Q: What chemical problem does this site pose? The target is a bacterial DUF5615 family PIN-like protein, and the binder is a 90-residue helical minibinder.
Target sequence: MKLVVDESVDAGIVRALRLEGHEVLFVDEIAPGSPDVRVLAMAADHAAPLVTADKDFGELVFRQGKAHFGVLLLRLYGLREAEKAELVVSAMRSHGAEFPGAFSVLTPETLRIRPITTA
Starting binder sequence: MEDDEGLTEEERERRRRVNGAVQYFQFYFLYYEVEGMSEEEAVEDMAELFAENLDEEDLRILREYMKKQDEDERRIFQRVYDRIQELRRQ

Predicted structure:
Amino acid sequence: MKLVVDESVDAGIVRALRLEGHEVLFVDEIAPGSPDVRVLAMAADHAAPLVTADKDFGELVFRQGKAHFGVLLLRLYGLREAEKAELVVSAMRSHGAEFPGAFSVLTPETLRIRPITTA
Amino acid sequence: MEDDEGLTEEERERRRRVNGAVQYFQFYFLYYEVEGMSEEEAVEDMAELFAENLDEEDLRILREYMKKQDEDERRIFQRVYDRIQELRRQ
């Protein structure tokens, strides 16, 4: 599937996602140093979920108040890059179809998925 | 000036504010325990942000939306709402 991945995510995870056949737009490659607002706009322009390790995107989502195509937050501190990549690839295989249009949080122990809704 | 959907600019801005609050609550609800925050800390953070940015009509709409959510979301939102009202009484 198509994914936008910000620079907070390890390059090894990006490589693993590409090996699985995903189309990854990695911000560090195409627009390094982009502010968070532009990264979120890039995800919207491509109708693709954003994959990030930076929780500060939550406040930006609040301030924009628009429908989003999903955010997958990675909270994998303390793991080796290969271990992080295995967890992310596994999550994509098991639940990848659920990430578009959802807020999701992946830890080493859990994956929480909440479909985005509006009032 | 009304758009093709019949909404004024003010009504569109209200929709954006309420939708933003809904999305922020949804996002924060998922991750505050992962971040080591207590429920009380999460409630305080959300209440301060909402009190600063939402007016009473925004809150009325948000409350109606939250009545339709899961019991856990409703419980935590009720704590957020009560805290907003406490802040406004000060």
């Amino acid at each position: 599937m198509k994914l936008v991945v910000d620079e907070s995510v390890d390059a090894g995870i990006v490589r693993a996602l590409r090996l699985e056949g995903h189309e990854v737009l990695f911000v560090d490659e195409i627009a390094p140093g982009s502010p968070d607002v532009r990264v979120l706009a890039m995800a919207a322009d491509h109708a693709a979920p954003l994959v990030t390790a930076d929780k500060d995107f939550g406040e930006l989502v609040f301030r924009q108040g628009k429908a989003h195509f999903g955010v997958l937050l990675l909270r994998l501190y303390g793991l080796r890059e290969a271990e992080k990549a295995e967890l992310v690839v596994s999550a994509m295989r098991s639940h990848g179809a659920e990430f578009p249009g959802a807020f999701s949080v992946l830890t080493p122990e859990t994956l929480r998925i909440r479909p985005i809704t509006t009032a | 000036m009304e758009d093709d959907e019949g909404l004024t600019e003010e009504e569109r801005e209200r929709r954006r504010r309420v939708n933003g609050a809904v999305q922020y609550f949804q996002f924060y609800f998922l991750y505050y325990e992962v971040e080591g925050m207590s429920e009380e800390e999460a409630v305080e953070d959300m209440a301060e942000l909402f009190a600063e940015n939402l007016d009473e009509e925004d809150l009325r709409i948000l409350r109606e939306y939250m009545k339709k959510q899961d019991e856990d979301e409703r419980r935590i939102f009720q704590r957020v709402y009560d805290r907003i009202q406490e802040l406004r009484r000060q």

A: The site mixes greasy and charged surface. The target's Phe103, Val105, Val71 and Leu73 offer a hydrophobic strand patch, but its Arg75, Arg112 and Arg114 lie among them. Its Phe62 stands on a neighboring helix, and its tail, Thr117 to Ala119, offers polar groups. A binder must bury hydrophobic side chains without leaving the arginines unanswered. The starting design does this mostly with helix 1: Leu30 and Phe27 cover the strands, while Glu33 and Glu35 form salt bridges with Arg112 and Arg75. All structures and binding outcomes here are computed, not measured.

Q: The first design carries p.Val34Ala, on helix 1 near the target's Arg75 and Thr107, and p.Leu49Phe, on helix 2 against Phe62. How does it fare?

A: Predicted binding is improved, and both substitutions are carried forward. Ala34 keeps its contact with Arg75 but gives up Thr107. Phe49 still covers Phe62 and adds Glu59. Elsewhere, the binder's Gln23 loses a hydrogen bond to the backbone of Lys66, and Phe50 loses Phe62. An aromatic ring plausibly suits the ring of Phe62, but the two substitutions arrive together, so neither can claim the gain.

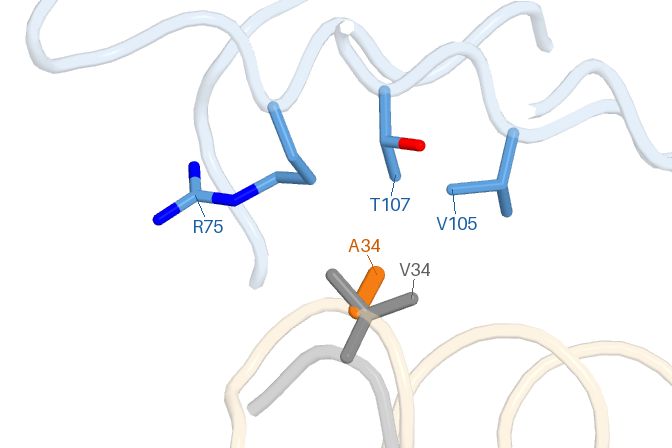
Close-up of p.Val34Ala, with the old side chain in gray, the new one in orange and the target's Arg75, Val105 and Thr107 in blue. Throughout, dashed lines are the polar contacts of just the one model drawn; a bond that most other predictions lack is treated as absent in the text.

Q: Next is p.Leu30Val, alone. Leu30 sits mid-helix 1, against the target's Phe103, Val105, Arg112 and Arg114. What does one carbon less do?

A: It is disfavored by the calculation, so Leu30 stays. Val30 touches the same four target residues, so the contact list hardly explains the loss. Val is smaller, and perhaps fills the space less well. The binder's Asn19 also loses its hydrogen bond to the backbone of Ala119.

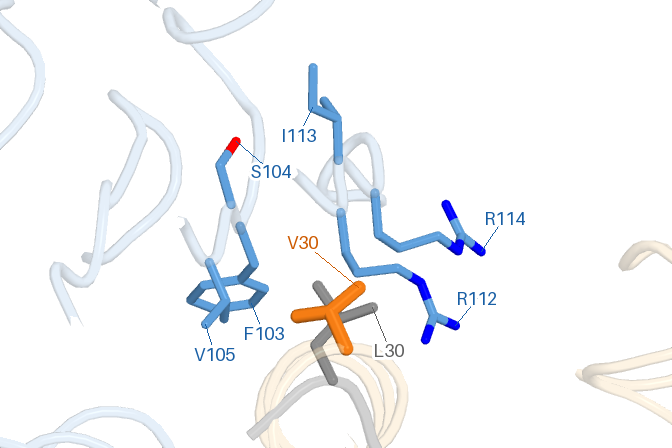
Close-up of p.Leu30Val beside the target's Phe103, Ser104, Val105, Arg112, Ile113 and Arg114.

Q: What if position 30 becomes aromatic, in p.Leu30Tyr, together with p.Glu73Gln on helix 4, where Glu73 forms a salt bridge with the target's Arg114?

A: A large predicted loss; neither is kept. The model settles on no reliable arrangement of the complex, so there are no new contacts to read. Tyr is bulkier than Leu and brings a polar hydroxyl to a largely hydrophobic spot, while neutral Gln cannot form a salt bridge. Either could contribute, and this design does not separate them.

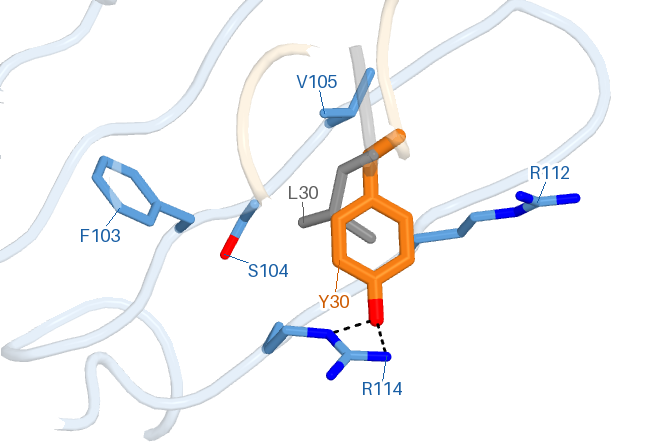
Close-up of p.Leu30Tyr beside the target's Phe103, Ser104, Val105, Arg112 and Arg114.

Q: Then p.Val22Thr, on helix 1 at the edge of the target's tail, with p.Asp55Asn in a binder loop?

A: Predicted binding is unchanged, and the best design so far stands. Val22 only grazes Thr117, Thr118 and Ala119; Thr22 grazes Thr117 and Ala119. Position 55 of the binder has no steady contact with the target before or after. With so little contact at stake, a flat result is unsurprising.

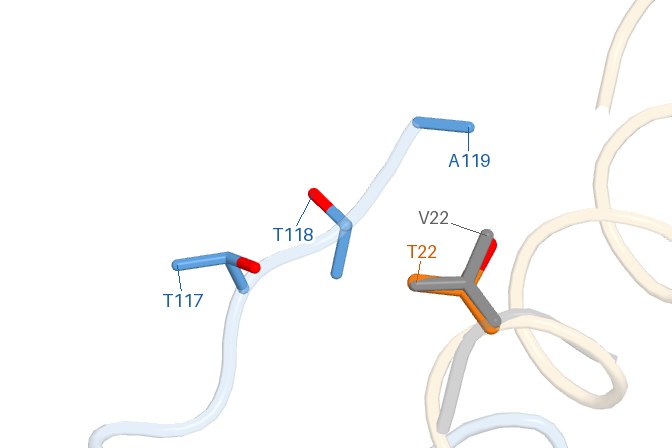
Close-up of p.Val22Thr beside the target's Thr117, Thr118 and Ala119.

Q: A triple design follows: p.Leu30Ile, p.Glu73Val, and p.Tyr65Glu on helix 3, where Tyr65 hydrogen-bonds to the target's Thr117 and also touches Thr118 and Ala119. What happens?

A: No real change is predicted, so the three are not adopted. Ile30 holds Phe103, Val105 and Arg114, picks up Ser104 and drops Arg112. Glu65 keeps only Ala119, and Val73 merely grazes Arg114. Gln69 of the binder loses its hydrogen bond to Arg114. Meanwhile Gln26 trades its Arg114 contact for Thr117 and a hydrogen bond to the backbone of Pro115, and Phe29 reaches Arg114. These gains may offset the losses, but the individual effects stay hidden.

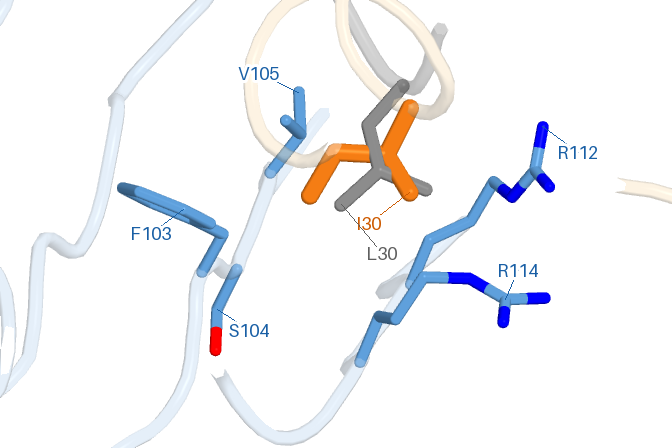
Close-up of p.Leu30Ile beside the target's Phe103, Ser104, Val105, Arg112 and Arg114.

Q: Now a single substitution, p.Glu35Trp. Glu35 lies on helix 1 and forms a salt bridge with the target's Arg75. Can a large aromatic replace it?

A: Predicted binding is strongly reduced, and Glu35 is retained. No dependable pose emerges, so what Trp35 would touch is unknown. The likely problem is that Trp has no negative charge to pair with Arg75, and is much larger as well.

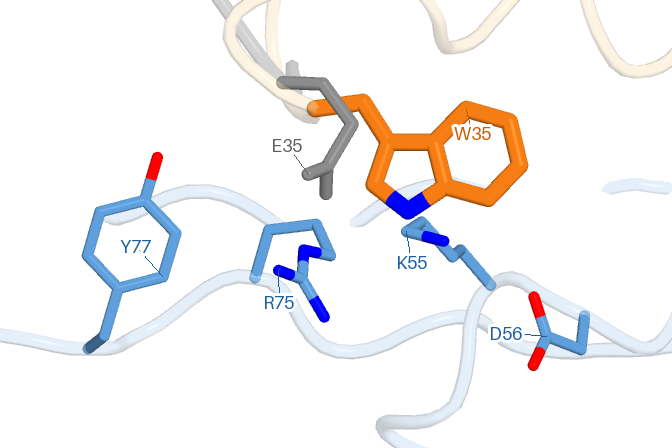
Close-up of p.Glu35Trp, laid onto the earlier design's pose, beside the target's Lys55, Asp56, Arg75 and Tyr77.

Q: And p.Glu33Val, also alone? Glu33 is the helix 1 residue that forms a salt bridge with the target's Arg112.

A: This too is strongly disfavored by the calculation, and Glu33 remains. Val cannot form that salt bridge. Since the model gives no trustworthy pose, whether the missing charge accounts for the whole drop is left open.

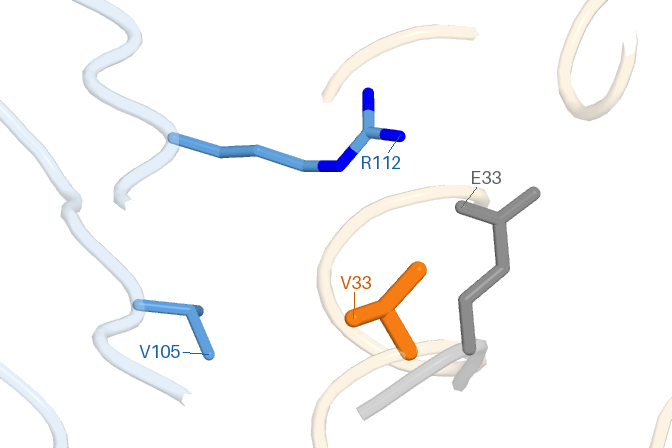
Close-up of p.Glu33Val beside the target's Val105 and Arg112.

Q: The next design has only p.Gln23Leu. Gln23, on helix 1, touches the target's Val61, Phe103 and Ile116, and its side chain hydrogen-bonds to the backbone of Gly65. Is that polar group worth keeping?

A: Apparently not: predicted binding is improved, and Leu23 joins the best design so far. Leu23 gives up the hydrogen bond and Ile116, but keeps Val61 and Phe103 and adds Gly65, Lys66 and Ala67. Ala34 also gains Val105, while Asn19 loses its hydrogen bond to the backbone of Ala119. A hydrophobic side chain probably suits the surface around Val61 and Phe103 better than an amide does.

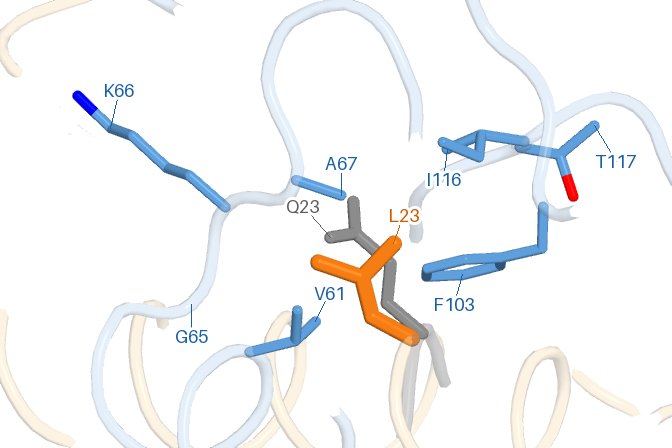
Close-up of p.Gln23Leu beside the target's Val61, Gly65, Lys66, Ala67, Phe103, Ile116 and Thr117.

Q: On that design, p.Arg17Leu at the edge of helix 1, near the target's Phe62, is paired with p.Glu73Trp. What is the result?

A: A predicted loss, so both are dropped. Leu17 does make firmer contact with Phe62 than Arg17 had. At the other end, Trp73 replaces the salt bridge with a light touch on Arg114 and Thr117, Gln26 loses its Arg114 contact, and Gln69 loses its hydrogen bond to Arg114. The weaker hold on Arg114 may matter, though p.Glu73Val, in other company, left the prediction level.

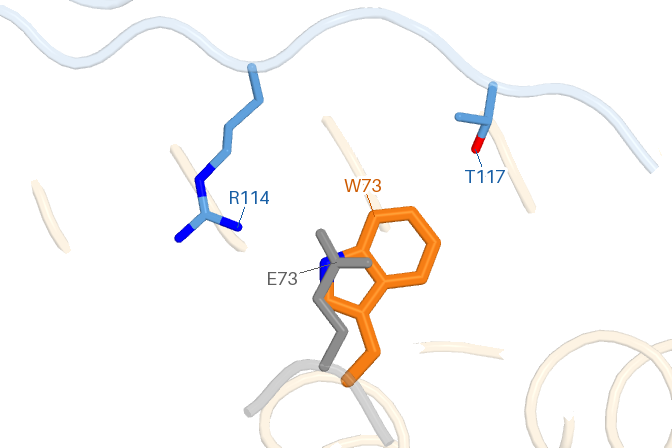
Close-up of p.Glu73Trp beside the target's Arg114 and Thr117.

Q: Three helix 1 positions change next: p.Gly20Ala, p.Leu23Phe and p.Gln26Gly. Gln26 touches the target's Phe103 and Arg114 and hydrogen-bonds to Thr117, both to its side chain and to its backbone. How does the set do?

A: Predicted binding is strongly reduced, and the set is rejected. Ala20 gains Phe62, and Asn19 recovers Thr118 and the backbone of Ala119. Phe23 keeps Val61 and Phe103 and reaches Ile116, but leaves Gly65, Lys66 and Ala67. Gly26 only grazes Phe103 and Arg114. Ala21 loses Phe62, Ala34 loses Val105, and Gln69 loses its hydrogen bond to Arg114. Gly has no side chain to replace Gln26's hydrogen bonds, a plausible part of the loss, but the three effects are not separated.

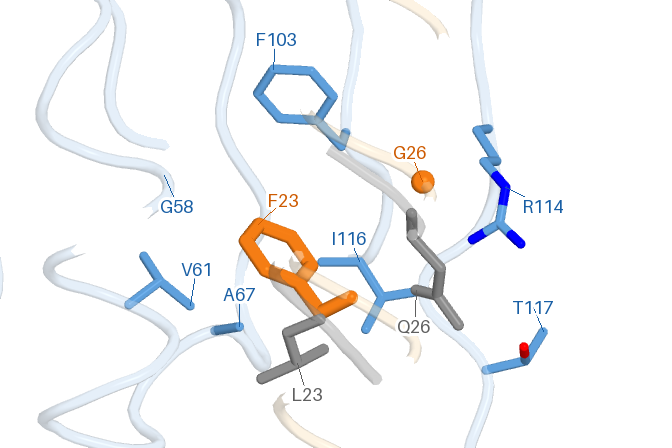
Close-up of p.Leu23Phe and p.Gln26Gly beside the target's Gly58, Val61, Ala67, Phe103, Arg114, Ile116 and Thr117.

Q: Position 33 returns in p.Glu33Val, now with p.Asn53Gln on helix 2 against the target's Phe62, and p.Tyr65Val on helix 3 by the tail. Does the company matter?

A: Predicted binding is improved, and all three are carried forward. Val33 loses the salt bridge but still lies against Arg112. Gln53 holds Phe62 as Asn53 did. Val65 keeps Ala119 while giving up Thr118 and the hydrogen bond to Thr117. Nearby, Phe27 exchanges Leu73 for Val71, Leu30 adds Ser104, and Tyr31 adds Arg75.

The same p.Glu33Val alone was a large predicted loss, but on a design that still had Gln23. The new partners, Leu23, or both may make the difference; the contacts do not say which.

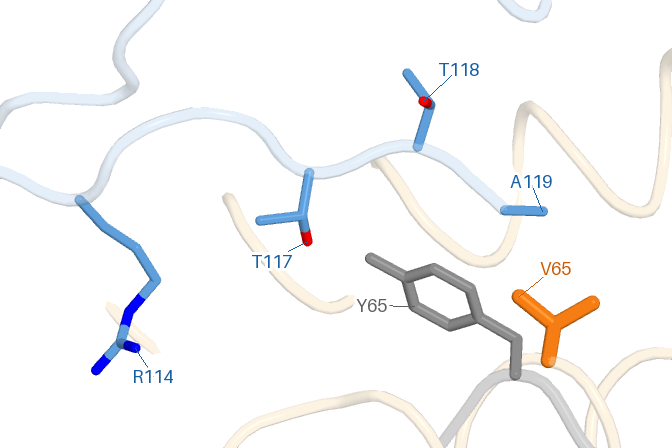
Close-up of p.Tyr65Val beside the target's Arg114, Thr117, Thr118 and Ala119.

Q: What about two larger aromatics at the center of helix 1, p.Leu23Trp and p.Leu30Tyr?

A: The calculation strongly disfavors the pair, and both leucines stay. With no convincing pose, the new contacts cannot be described. Both side chains are bulkier than Leu, so crowding against the strand patch is a reasonable guess, but the pair is not split.

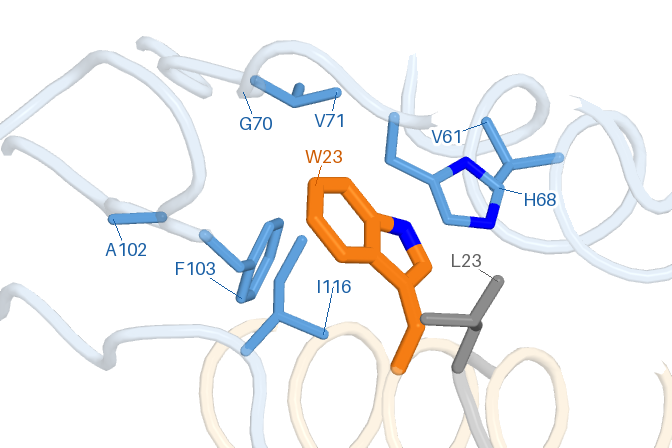
Close-up of p.Leu23Trp beside the target's Val61, His68, Gly70, Val71, Ala102, Phe103 and Ile116.

Q: Then p.Asn19Arg on helix 1, with p.Phe50Leu and p.Gln53Asn on helix 2?

A: Predicted binding is unchanged, so the best design so far is kept. Residue 19 just brushes Gly65 in either form, and residue 50 has no lasting contact with the target. Asn53 still covers Phe62, as Gln53 does. The interface hardly alters, which fits the level result.

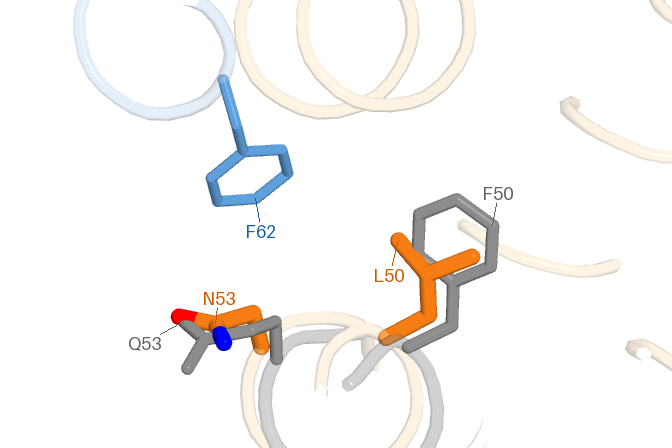
Close-up of p.Gln53Asn and p.Phe50Leu beside the target's Phe62.

Q: Helix 1 changes again with p.Gly20Trp, p.Ala21Met and p.Leu23Val. Gly20 grazes the target's Val61, Phe62 and Gly65, and Ala21 touches Phe62. Is there room?

A: The outcome is a large predicted loss, and none of the three is retained. The model again finds no reliable pose. Trp and Met are much larger than the Gly and Ala they replace, so crowding near Phe62 is possible, while Val23 is smaller than Leu23. Which of these matters most is unresolved.

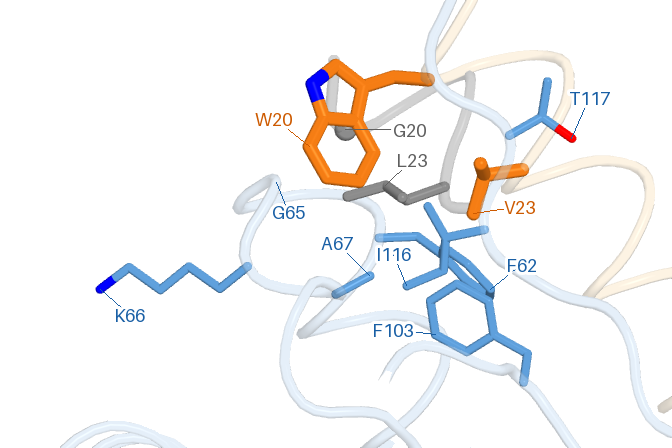
Close-up of p.Leu23Val and p.Gly20Trp beside the target's Phe62, Gly65, Lys66, Ala67, Phe103, Ile116 and Thr117.

Q: And p.Arg15His, early in helix 1, with p.Gln85Arg, late in helix 4?

A: Neither helps nor harms: predicted binding stays level, and the substitutions are not adopted. Neither position has a steady contact with the target before or after, so the interface offers little for them to change.

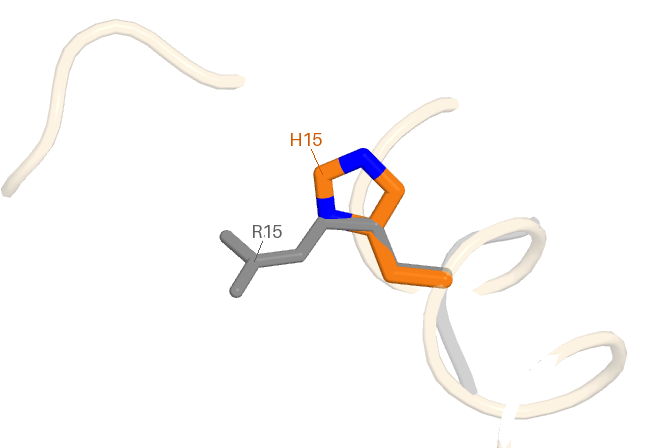
Close-up of p.Arg15His, with no target residue close enough to be drawn.

Q: Last come two arginines on helix 1: p.Ala21Arg, facing the target's Phe62, and p.Glu35Arg, facing Arg75. How do they do?

A: Predicted binding is strongly reduced, and Ala21 and Glu35 remain. No pose can be trusted here. Arg35 would place a positive charge where Glu35 pairs with the positive Arg75, so repulsion is a likely factor. Arg21, large and charged beside Phe62, may add to it.

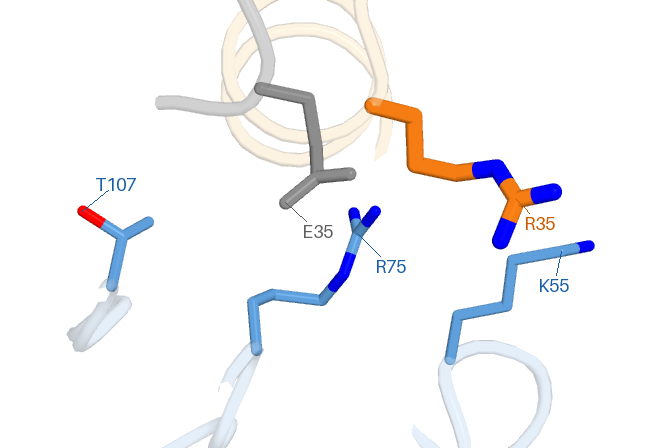
Close-up of p.Glu35Arg beside the target's Lys55, Arg75 and Thr107.

Q: Which design stands at the end?

A: The best overall is the one carrying p.Gln23Leu, p.Glu33Val, p.Val34Ala, p.Leu49Phe, p.Asn53Gln and p.Tyr65Val. Its predicted gain over the starting design is large, and its modelled interface is confident.
Final binder sequence: MEDDEGLTEEERERRRRVNGAVLYFQFYFLYYVAEGMSEEEAVEDMAEFFAEQLDEEDLRILREVMKKQDEDERRIFQRVYDRIQELRRQ

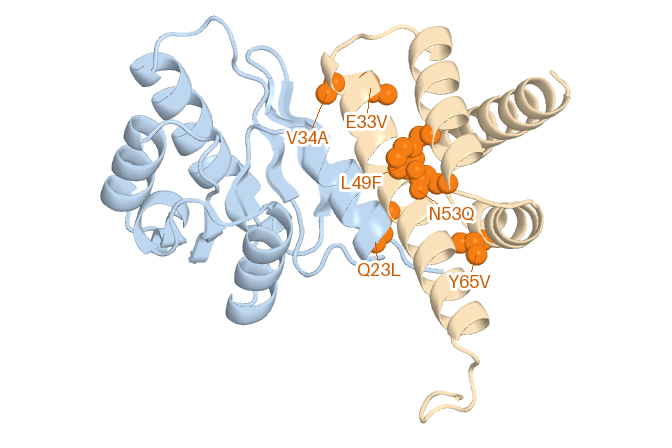
The whole final complex, with the target in pale blue, the binder in pale orange and the side chains that differ from the start as orange spheres.

Q: What does this target want from a binder?

A: The predictions favor a helix 1 with a hydrophobic center and a negative charge at its flank. At position 23, Leu is favored over Gln in a direct comparison; Phe, Trp and Val appear only in failing combinations. At position 30, Leu is favored over Val. Ile is tolerated in one combination, and Tyr fails in both of its combinations.

Position 35 calls for Glu to answer the target's Arg75: Trp fails alone, and Arg fails alongside p.Ala21Arg. Position 33 depends on context, since Val fails alone yet belongs to the final design. Gln26 is worth keeping for its hydrogen bonds to Thr117, though Gly was tried only in company.

Around the target's Phe62, the final design uses small Ala21, aromatic Phe49 and polar Gln53, and Asn53 appears equally acceptable. Near the tail, Val65 serves without a hydrogen bond. Glu73 pairs with Arg114, but the evidence that it is needed is mixed.

What to avoid is oversized side chains along the center of helix 1, and positive charge facing Arg75. Substitutions at positions with little or no contact, such as 15, 22, 55 and 85, promise little in either direction.